# A helical minibinder for a spider DNA methyltransferase

The binder covered a largely hydrophobic surface formed by two of the target's helices and the loops beside them, with charged and polar groups around the rim. The target was a methylated-DNA--protein-cysteine methyltransferase from Araneoidea, possibly a single domain of that protein. All structures and binding effects described here were predicted by computer, not measured in a laboratory.

Target sequence: MTRFSSDQVLTQCVQWLKLYFDSEFEAVKKSLPPICPTIFASKGKFTACVWKTLASKVPPGETVSYGALAALCGNEGAGRAVGTAMATNPIPLVVPCHRVIRSDGTLGQYSGGKGNHTKVWLLGHEGAIHS

Starting binder, 93 residues: MSKSEKEKLKQLLEHMKKELADIGKIPDKEERQKKGKEILLEFIEELFKKGGFHEELFKVFLYVFEYIEELFSKKDYPKNPEDFDVDKILEKV

Structure prediction before any mutation:
């Protein structure tokens, strides 16, 4: 894997955020910024897998259940561990924890309920829900 | 983060507070949303260009974003400018 300088990573992350909020989702899907592996090393291998899988496999406008994400990471019964991984997400939006919802389609709690408004907004912005 | 970095961040947040207060006075929701988006994009550039891309500044970004999203909502209640508390935000870093 080609290493990026800190300036290149910064430029790509800023550009990506601007594209995301400007509703340029086709560009957003194609240009995931390089995420420093040390950000993911703060937790165990399953949690790192959850973050990487979520960022690479669940694009704007789509959602995934806690259980389905756990299964994608090789641990079908680990939905609660996925919930913990969402609560400890070191870089929201780039790792799109707001796209993880319950299997019945309900949004669940986000940051103790305060984040529900933000989760609804982000999903609506992406066209994943109608609000 | 250093005292110098916190002072630069404070100046940016005070600028944002003033801009958002002016935007909140706009009665037309679509104009308010358009200007809110413009200021959000400017904030992203200024925040991360000067401070880098790391967890502490991303927390600041999300807090400010939560405030700005109220400008995007359908409700006609403009956000109270005093709810944008620069000192409280700075405590998070």
């Amino acid at each position: 894997m080609t290493r990026f300088s800190s300036d290149q990573v910064l430029t790509q992350c800023v550009q990506w955020l601007k594209l995301y909020f400007d509703s340029e989702f086709e560009a957003v899907k194609k240009s995931l910024p390089p995420i420093c592996p040390t950000i993911f090393a703060s937790k165990g291998k399953f949690t790192a897998c959850v973050w990487k899988t979520l960022a690479s496999k669940v694009p704007p406008g789509e959602t995934v259940s806690y259980g389905a994400l756990a299964a994608l990471c090789g641990n079908e019964g680990a939905g609660r561990a996925v919930g913990t991984a969402m609560a400890t997400n070191p870089i929201p939006l780039v790792v799109p924890c707001h796209r993880v919802i319950r299997s019945d389609g309900t949004l669940g709690q986000y940051s103790g309920g305060k984040g529900n408004h933000t989760k609804v907004w982000l999903l609506g912005h992406e066209g994943a829900i109608h609000s | 983060m250093s005292k110098s970095e916190k002072e630069k961040l404070k100046q940016l947040l005070e600028h944002m507070k003033k801009e958002l207060a002016d935007i909140g006075k706009i009665p037309d929701k679509e104009e308010r949303q358009k200007k809110g988006k413009e200021i959000l994009l400017e904030f992203i550039e200024e925040l991360f260009k000067k401070g880098g891309f790391h967890e502490e500044l991303f927390k600041v970004f999300l807090y400010v974003f939560e405030y700005i999203e109220e400008l995007f909502s359908k409700k006609d209640y403009p956000k109270n400018p005093e709810d944008f508390d620069v000192d409280k935000i700075l405590e998070k870093v």

The binder's second helix lay along the target's Val14, Leu17, Lys18, Phe21 and Asp22. Its third helix ran from the target's Ile91–Leu93 loop toward His117, Thr118, Trp121 and Leu122. Every swap was made in the binder, on the best design so far.

## Trial 1: Glu69→His

Glu69, in the third helix, hydrogen-bonded to the target's His117 and Thr118 and rested against Trp121. Computed scoring placed Glu69→His below the starting design. The variant had no reliable pose, but histidine probably could not reproduce the reach and hydrogen bonding of a carboxylate. Glu69 stayed.

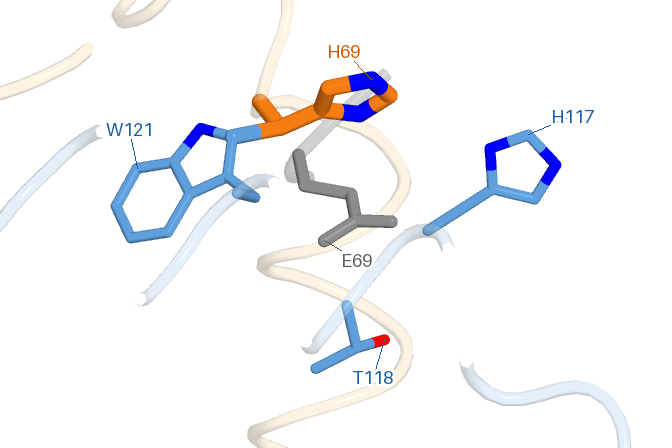
Glu69→His, with the old side chain in gray, the new one in orange and the target's His117, Thr118 and Trp121 in blue. Only one of the repeated predictions is pictured each time, with dashes for its possible hydrogen bonds; the description keeps to bonds found in a majority of the models.

## Trial 2: Asp22→Lys

The binder's own Asp22, in the first helix, had no lasting contact with the target. Asp22→Lys likely left complex formation unaffected, according to the prediction. Lysine made no lasting contact either, so the reversed charge apparently lay too far away to matter. The swap was not kept.

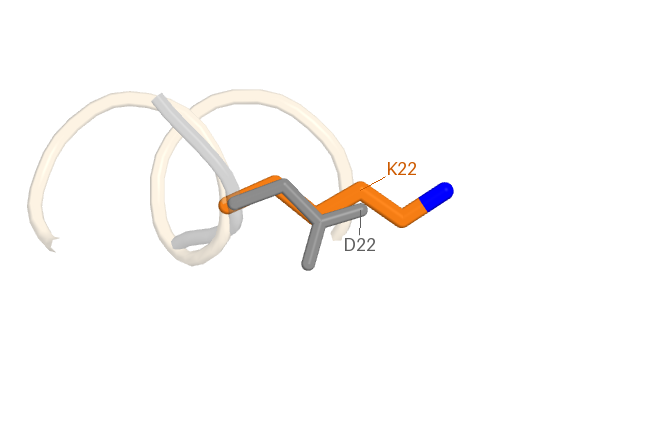
Asp22→Lys in the binder, with no target residue near enough to draw.

## Trial 3: Leu41→Ile

Leu41, in the second helix, leaned on the target's Lys18. Here Leu41→Ile kept predicted binding about steady. Isoleucine touched the target's Asp22 instead, while the binder's Lys37 lost its salt bridge to that aspartate. Gains and losses may have cancelled, and the starting design remained the best so far.

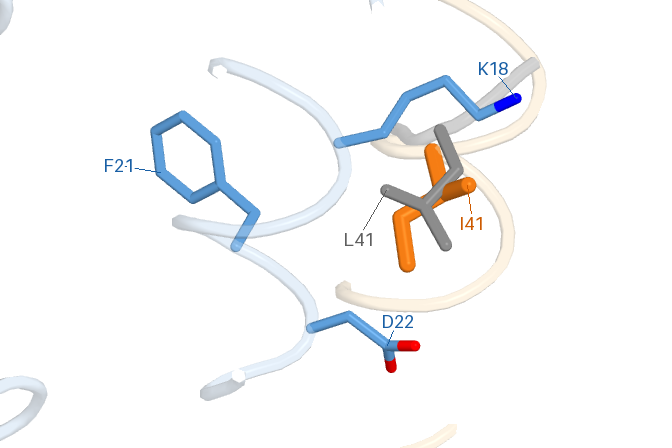
Leu41→Ile beside the target's Lys18, Phe21 and Asp22.

## Trial 4: Leu62→Met

Leu62, in the third helix, sat against the target's Pro92. Predicted binding by the Leu62→Met variant far surpassed that of the best design so far. Methionine kept Pro92 and also reached the target's Leu93, although the binder's Glu69 stopped packing against His117. A longer, unbranched side chain probably followed this hydrophobic loop more closely. Met62 was carried forward.

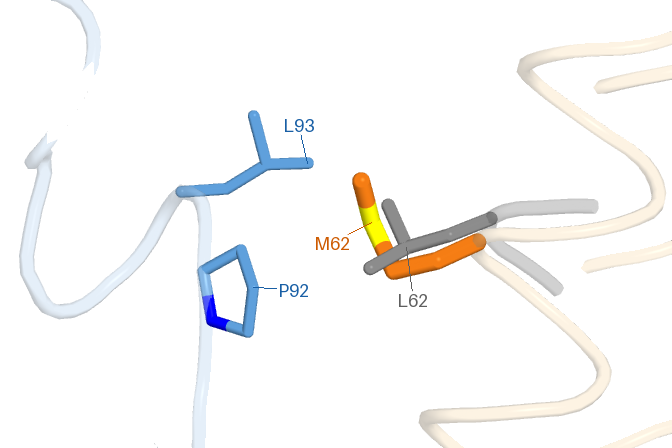
Leu62→Met beside the target's Pro92 and Leu93.

## Trial 5: Phe48→Leu

Phe48, in the second helix, covered the target's Val14 and Leu17. With Phe48→Leu present, the binder's hold was expected to loosen greatly. No dependable pose emerged. Leucine is hydrophobic too, so the likely problem was losing the size and flat face of the ring. Phe48 was retained.

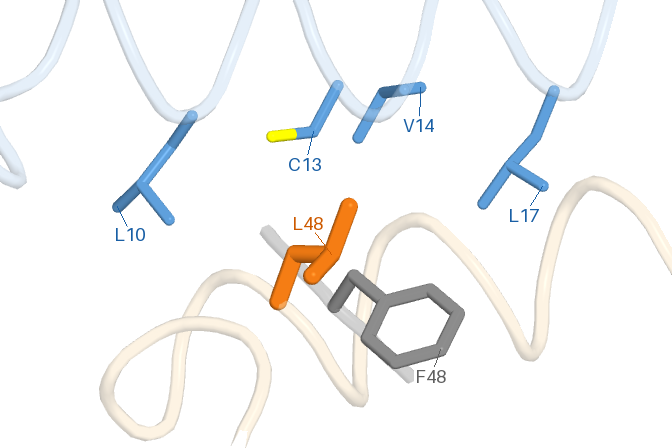
Phe48→Leu near the target's Leu10, Cys13, Val14 and Leu17.

## Trial 6: Phe58→Leu

Phe58, in the third helix, bridged the target's Leu17 and its loop residues Ile91 and Pro92. What Phe58→Leu did, in the model, was sharply reduce binding. The variant could not be placed with confidence. Leucine may have been too short to span helix and loop, and it could not stack on proline as an aromatic ring can. The swap was dropped.

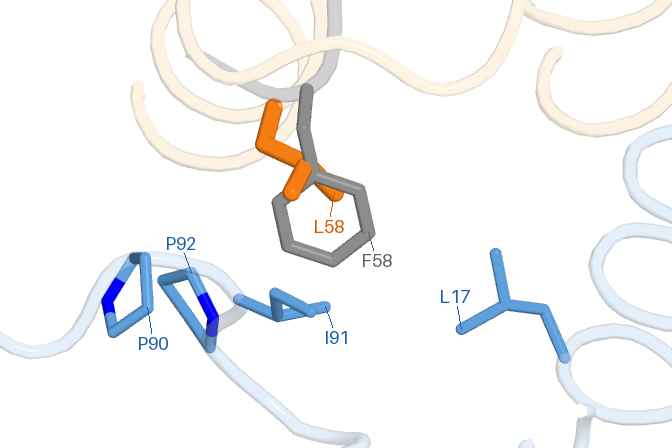
Phe58→Leu near the target's Leu17, Ile91 and Pro92.

## Trial 7: Ile44→Met + Phe48→Arg

Ile44, in the second helix, nestled among the target's Val14, Leu17, Lys18 and Phe21, and Phe48 shared Val14 and Leu17 one turn along. Computed scoring put Ile44→Met + Phe48→Arg far below the best design so far. The pose was uncertain. Burying arginine's charge against hydrocarbon side chains would be costly, but this trial alone could not separate the swaps. Neither was kept.

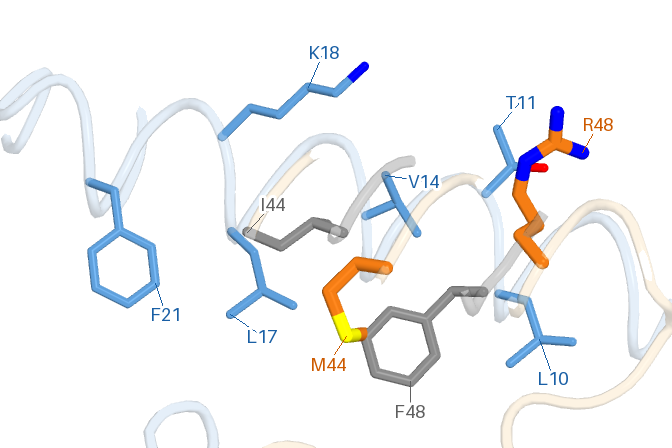
Ile44→Met + Phe48→Arg near the target's Val14, Leu17, Lys18 and Phe21.

## Trial 8: Ile44→Met

This trial changed only Ile44, which touched the target's Val14, Leu17, Lys18 and Phe21. In the prediction, Ile44→Met likely disfavored complex formation. Methionine lost Phe21, which the binder's Leu41 picked up. The binder's Phe48 traded Leu17 for Leu10, and its Phe61 left Leu93.

Compact, branched isoleucine apparently held the surrounding packing in better order, and it stayed. Because this drop was smaller than in trial 7, arginine had probably added harm of its own.

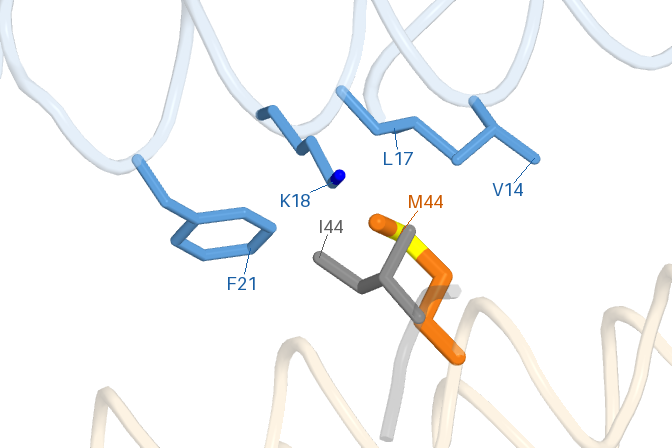
Ile44→Met beside the target's Val14, Leu17, Lys18 and Phe21.

## Trial 9: Met16→Phe + Phe72→Met

Met16, in the first helix, had no persistent target contact. Neither did Phe72, in the third, although it had touched the target's Trp121 in the starting design. Here Met16→Phe + Phe72→Met raised predicted binding.

Phe16 stayed clear of the target, while Met72 settled against Trp121. The binder's Phe61 gained Leu17, and Glu69 regained its His117 packing and Thr118 hydrogen bond. Meanwhile, Lys37 lost its salt bridge and Ile44 left the target's Val14. Flexible methionine may have suited the tryptophan ring, but an indirect effect of Phe16 could not be excluded. Both swaps were carried forward.

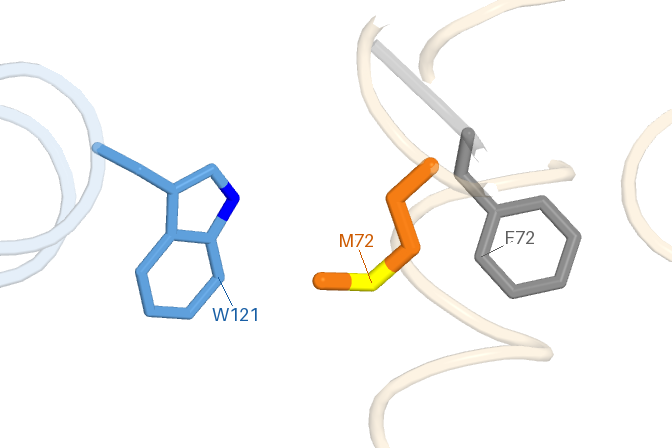
Phe72→Met beside the target's Trp121.

## Trial 10: Phe65→Ile

Phe65, in the third helix, lay among the target's Phe21, Thr118, Trp121 and Leu122. Modelled binding by the Phe65→Ile variant trailed far behind that of the best design so far. No trustworthy pose was found. Isoleucine probably left this pocket underfilled and gave up favorable contact between aromatic rings. Phe65 stayed.

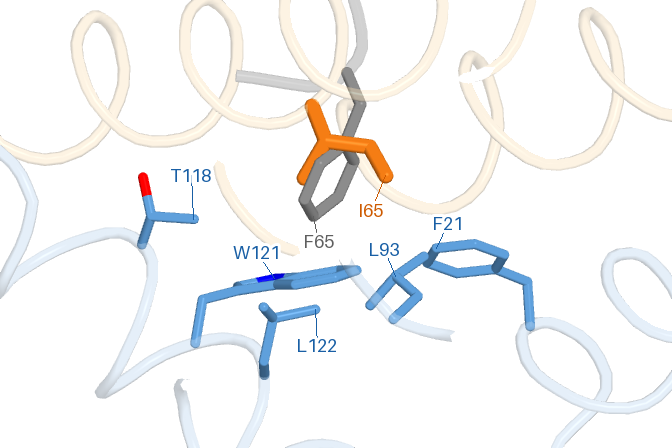
Phe65→Ile near the target's Phe21, Thr118, Trp121 and Leu122.

## Trial 11: Phe53→Trp + Phe65→Tyr

Phe53, in the loop between the second and third helices, touched the target's Cys13 and Leu17. Phe65 filled the pocket lined by the target's Phe21 and Trp121. With Phe53→Trp + Phe65→Tyr in place, the binder's hold was predicted to loosen severely.

The pose was again unreliable. Tryptophan may have been too bulky, or tyrosine's hydroxyl may have been buried without a partner. Neither swap was tested alone, and both were discarded.

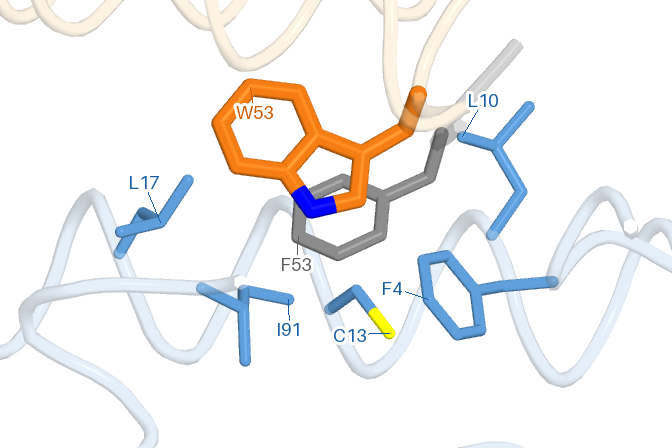
Phe53→Trp, laid onto the earlier design's pose, near the target's Phe4, Cys13, Leu17 and Ile91.

## Trial 12: Gln33→Ile + Lys37→Arg

In the second helix, Gln33 grazed the target's Trp121, and Lys37 brushed its Phe21, Ser23 and His125. What Gln33→Ile + Lys37→Arg did was reduce predicted binding.

Ile33 made no lasting contact, and Arg37 only skimmed Phe21. The binder's Glu55 gained the target's Pro90, but Phe48 lost Val14, Phe61 lost Leu17 and Glu69 lost its packing on His117. Changes at the rim may thus have unsettled the central contacts, though neither swap could be singled out. The pair was dropped.

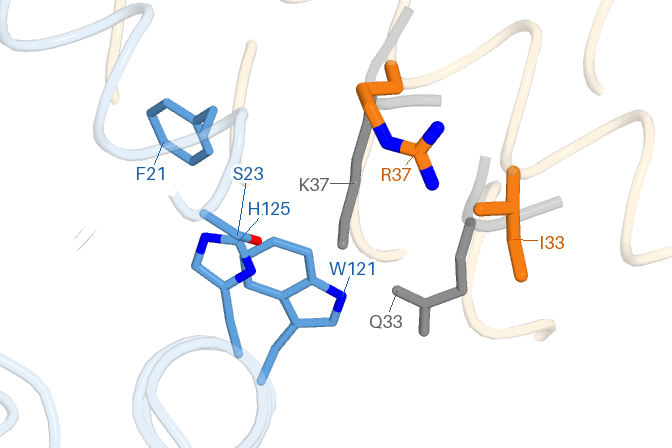
Gln33→Ile + Lys37→Arg near the target's Phe21, Ser23, Trp121 and His125.

## Trial 13: Pro27→Lys

Pro27, in the loop between the first and second helices, had no regular contact with the target. Computed scoring placed Pro27→Lys about level with the best design so far. Lysine also stayed away from the target, and the loop seemed to tolerate losing proline's stiffness. The swap was not adopted.

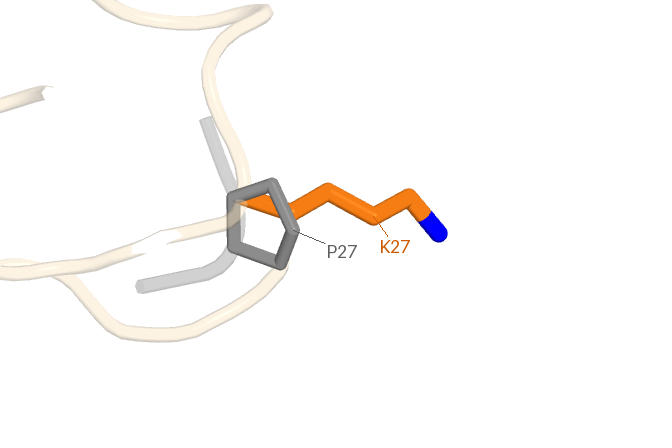
Pro27→Lys, with no target residue close enough to show.

## Trial 14: Gln33→Leu

Gln33, which only grazed the target's Trp121, was changed on its own. By the prediction, Gln33→Leu likely disfavored complex formation, and strongly. Leucine grazed Trp121 too, so the contacts did not explain the size of the drop. Together with trial 12, the result hinted that this position preferred a polar amide to a hydrocarbon. Gln33 stayed.

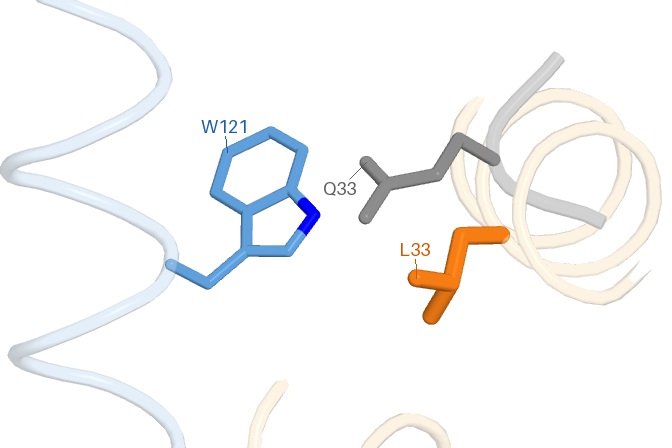
Gln33→Leu near the target's Trp121.

## Trial 15: Leu41→Ile

Leu41 still leaned on the target's Lys18, but the binder had acquired Phe16, Met62 and Met72 since trial 3. Here Leu41→Ile raised predicted binding.

Isoleucine touched the target's Lys18, Phe21 and Asp22 together. Farther away, the binder's Phe53 gained packing and a backbone hydrogen bond with the target's Ser5, and His54 reached Met1. The swap may have paid off this time because the earlier changes had altered the fit, and the Lys37 salt bridge was no longer there to lose. Ile41 was carried forward.

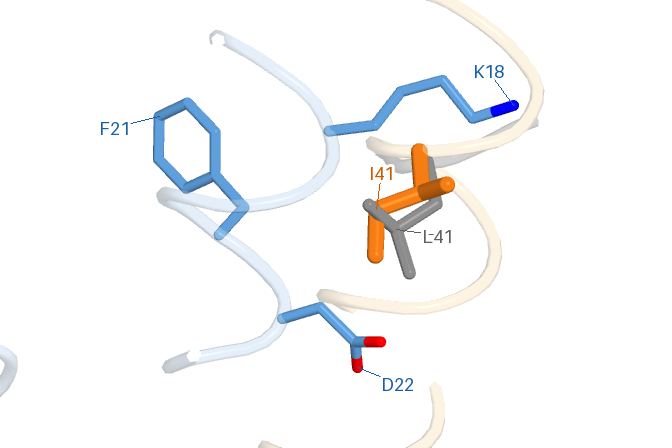
Leu41→Ile among the target's Lys18, Phe21 and Asp22.

## Trial 16: Phe61→Ile + Met72→Ala

In the third helix, Phe61 contacted the target's Leu17, Phe21 and Leu93, and Met72 lay against its Trp121. Predicted binding by the Phe61→Ile + Met72→Ala variant fell far short of that of the best design so far.

Ile61 only brushed Leu17, Ala72 lost Trp121 and the pose shifted. The binder's Gln33 and Lys37 also lost Trp121, and Ile41 left Phe21. New contacts with the target's Val14, Val94 and Thr118 evidently did not compensate. Shrinking both side chains probably removed too much packing, though their separate shares were unknown. Neither swap was kept.

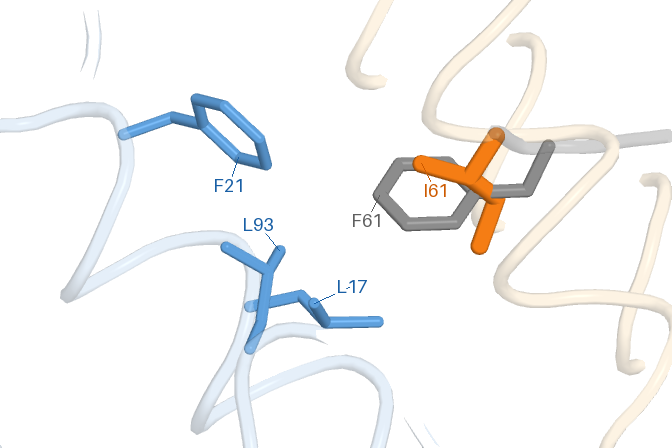
Phe61→Ile near the target's Leu17, Phe21 and Leu93.

## What this target wants from a binder

The best design overall came from trial 15 and carried Met16→Phe + Leu41→Ile + Leu62→Met + Phe72→Met. Its interface was modelled with confidence, and its predicted binding was far better than at the start.

Final binder: MSKSEKEKLKQLLEHFKKELADIGKIPDKEERQKKGKEILIEFIEELFKKGGFHEELFKVFMYVFEYIEELMSKKDYPKNPEDFDVDKILEKV

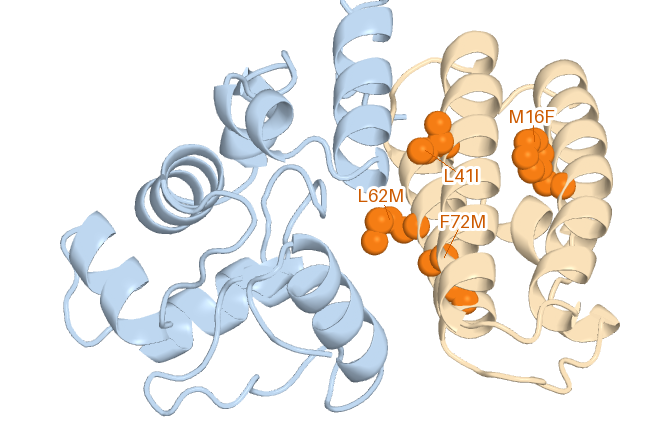
The final complex, with the target in pale blue, the binder in pale orange and the side chains that differ from the start as orange spheres.

The predictions favored a hydrophobic center built on the binder's phenylalanines. Phe48 covered the target's Val14 and Leu17, Phe58 linked Leu17 to Ile91 and Pro92, and Phe65 fitted between Phe21 and Trp121. Phe53 and Phe61 also lay on Leu17, but were changed only in paired swaps. Around these rings, the models preferred branched isoleucine at binder position 44 and, once the other swaps were present, at 41. Flexible methionine suited position 62, against the target's Pro92 and Leu93, and possibly 72, against Trp121.

At the rim, the predictions favored the binder's Glu69 and Gln33, which in the final model hydrogen-bonded to the target's His117 and Thr118 and to Trp121, respectively. The binder's Glu45 formed a salt bridge with Lys18, and its residues 53 to 55 met the target's N-terminus, partly through backbone hydrogen bonds, although these contacts were not tested in isolation.

Added positive charge away from the interface brought no predicted gain. The predictions argued against shrinking the central rings, putting charge on the hydrophobic patch, or replacing Glu69 with histidine or Gln33 with a hydrocarbon side chain.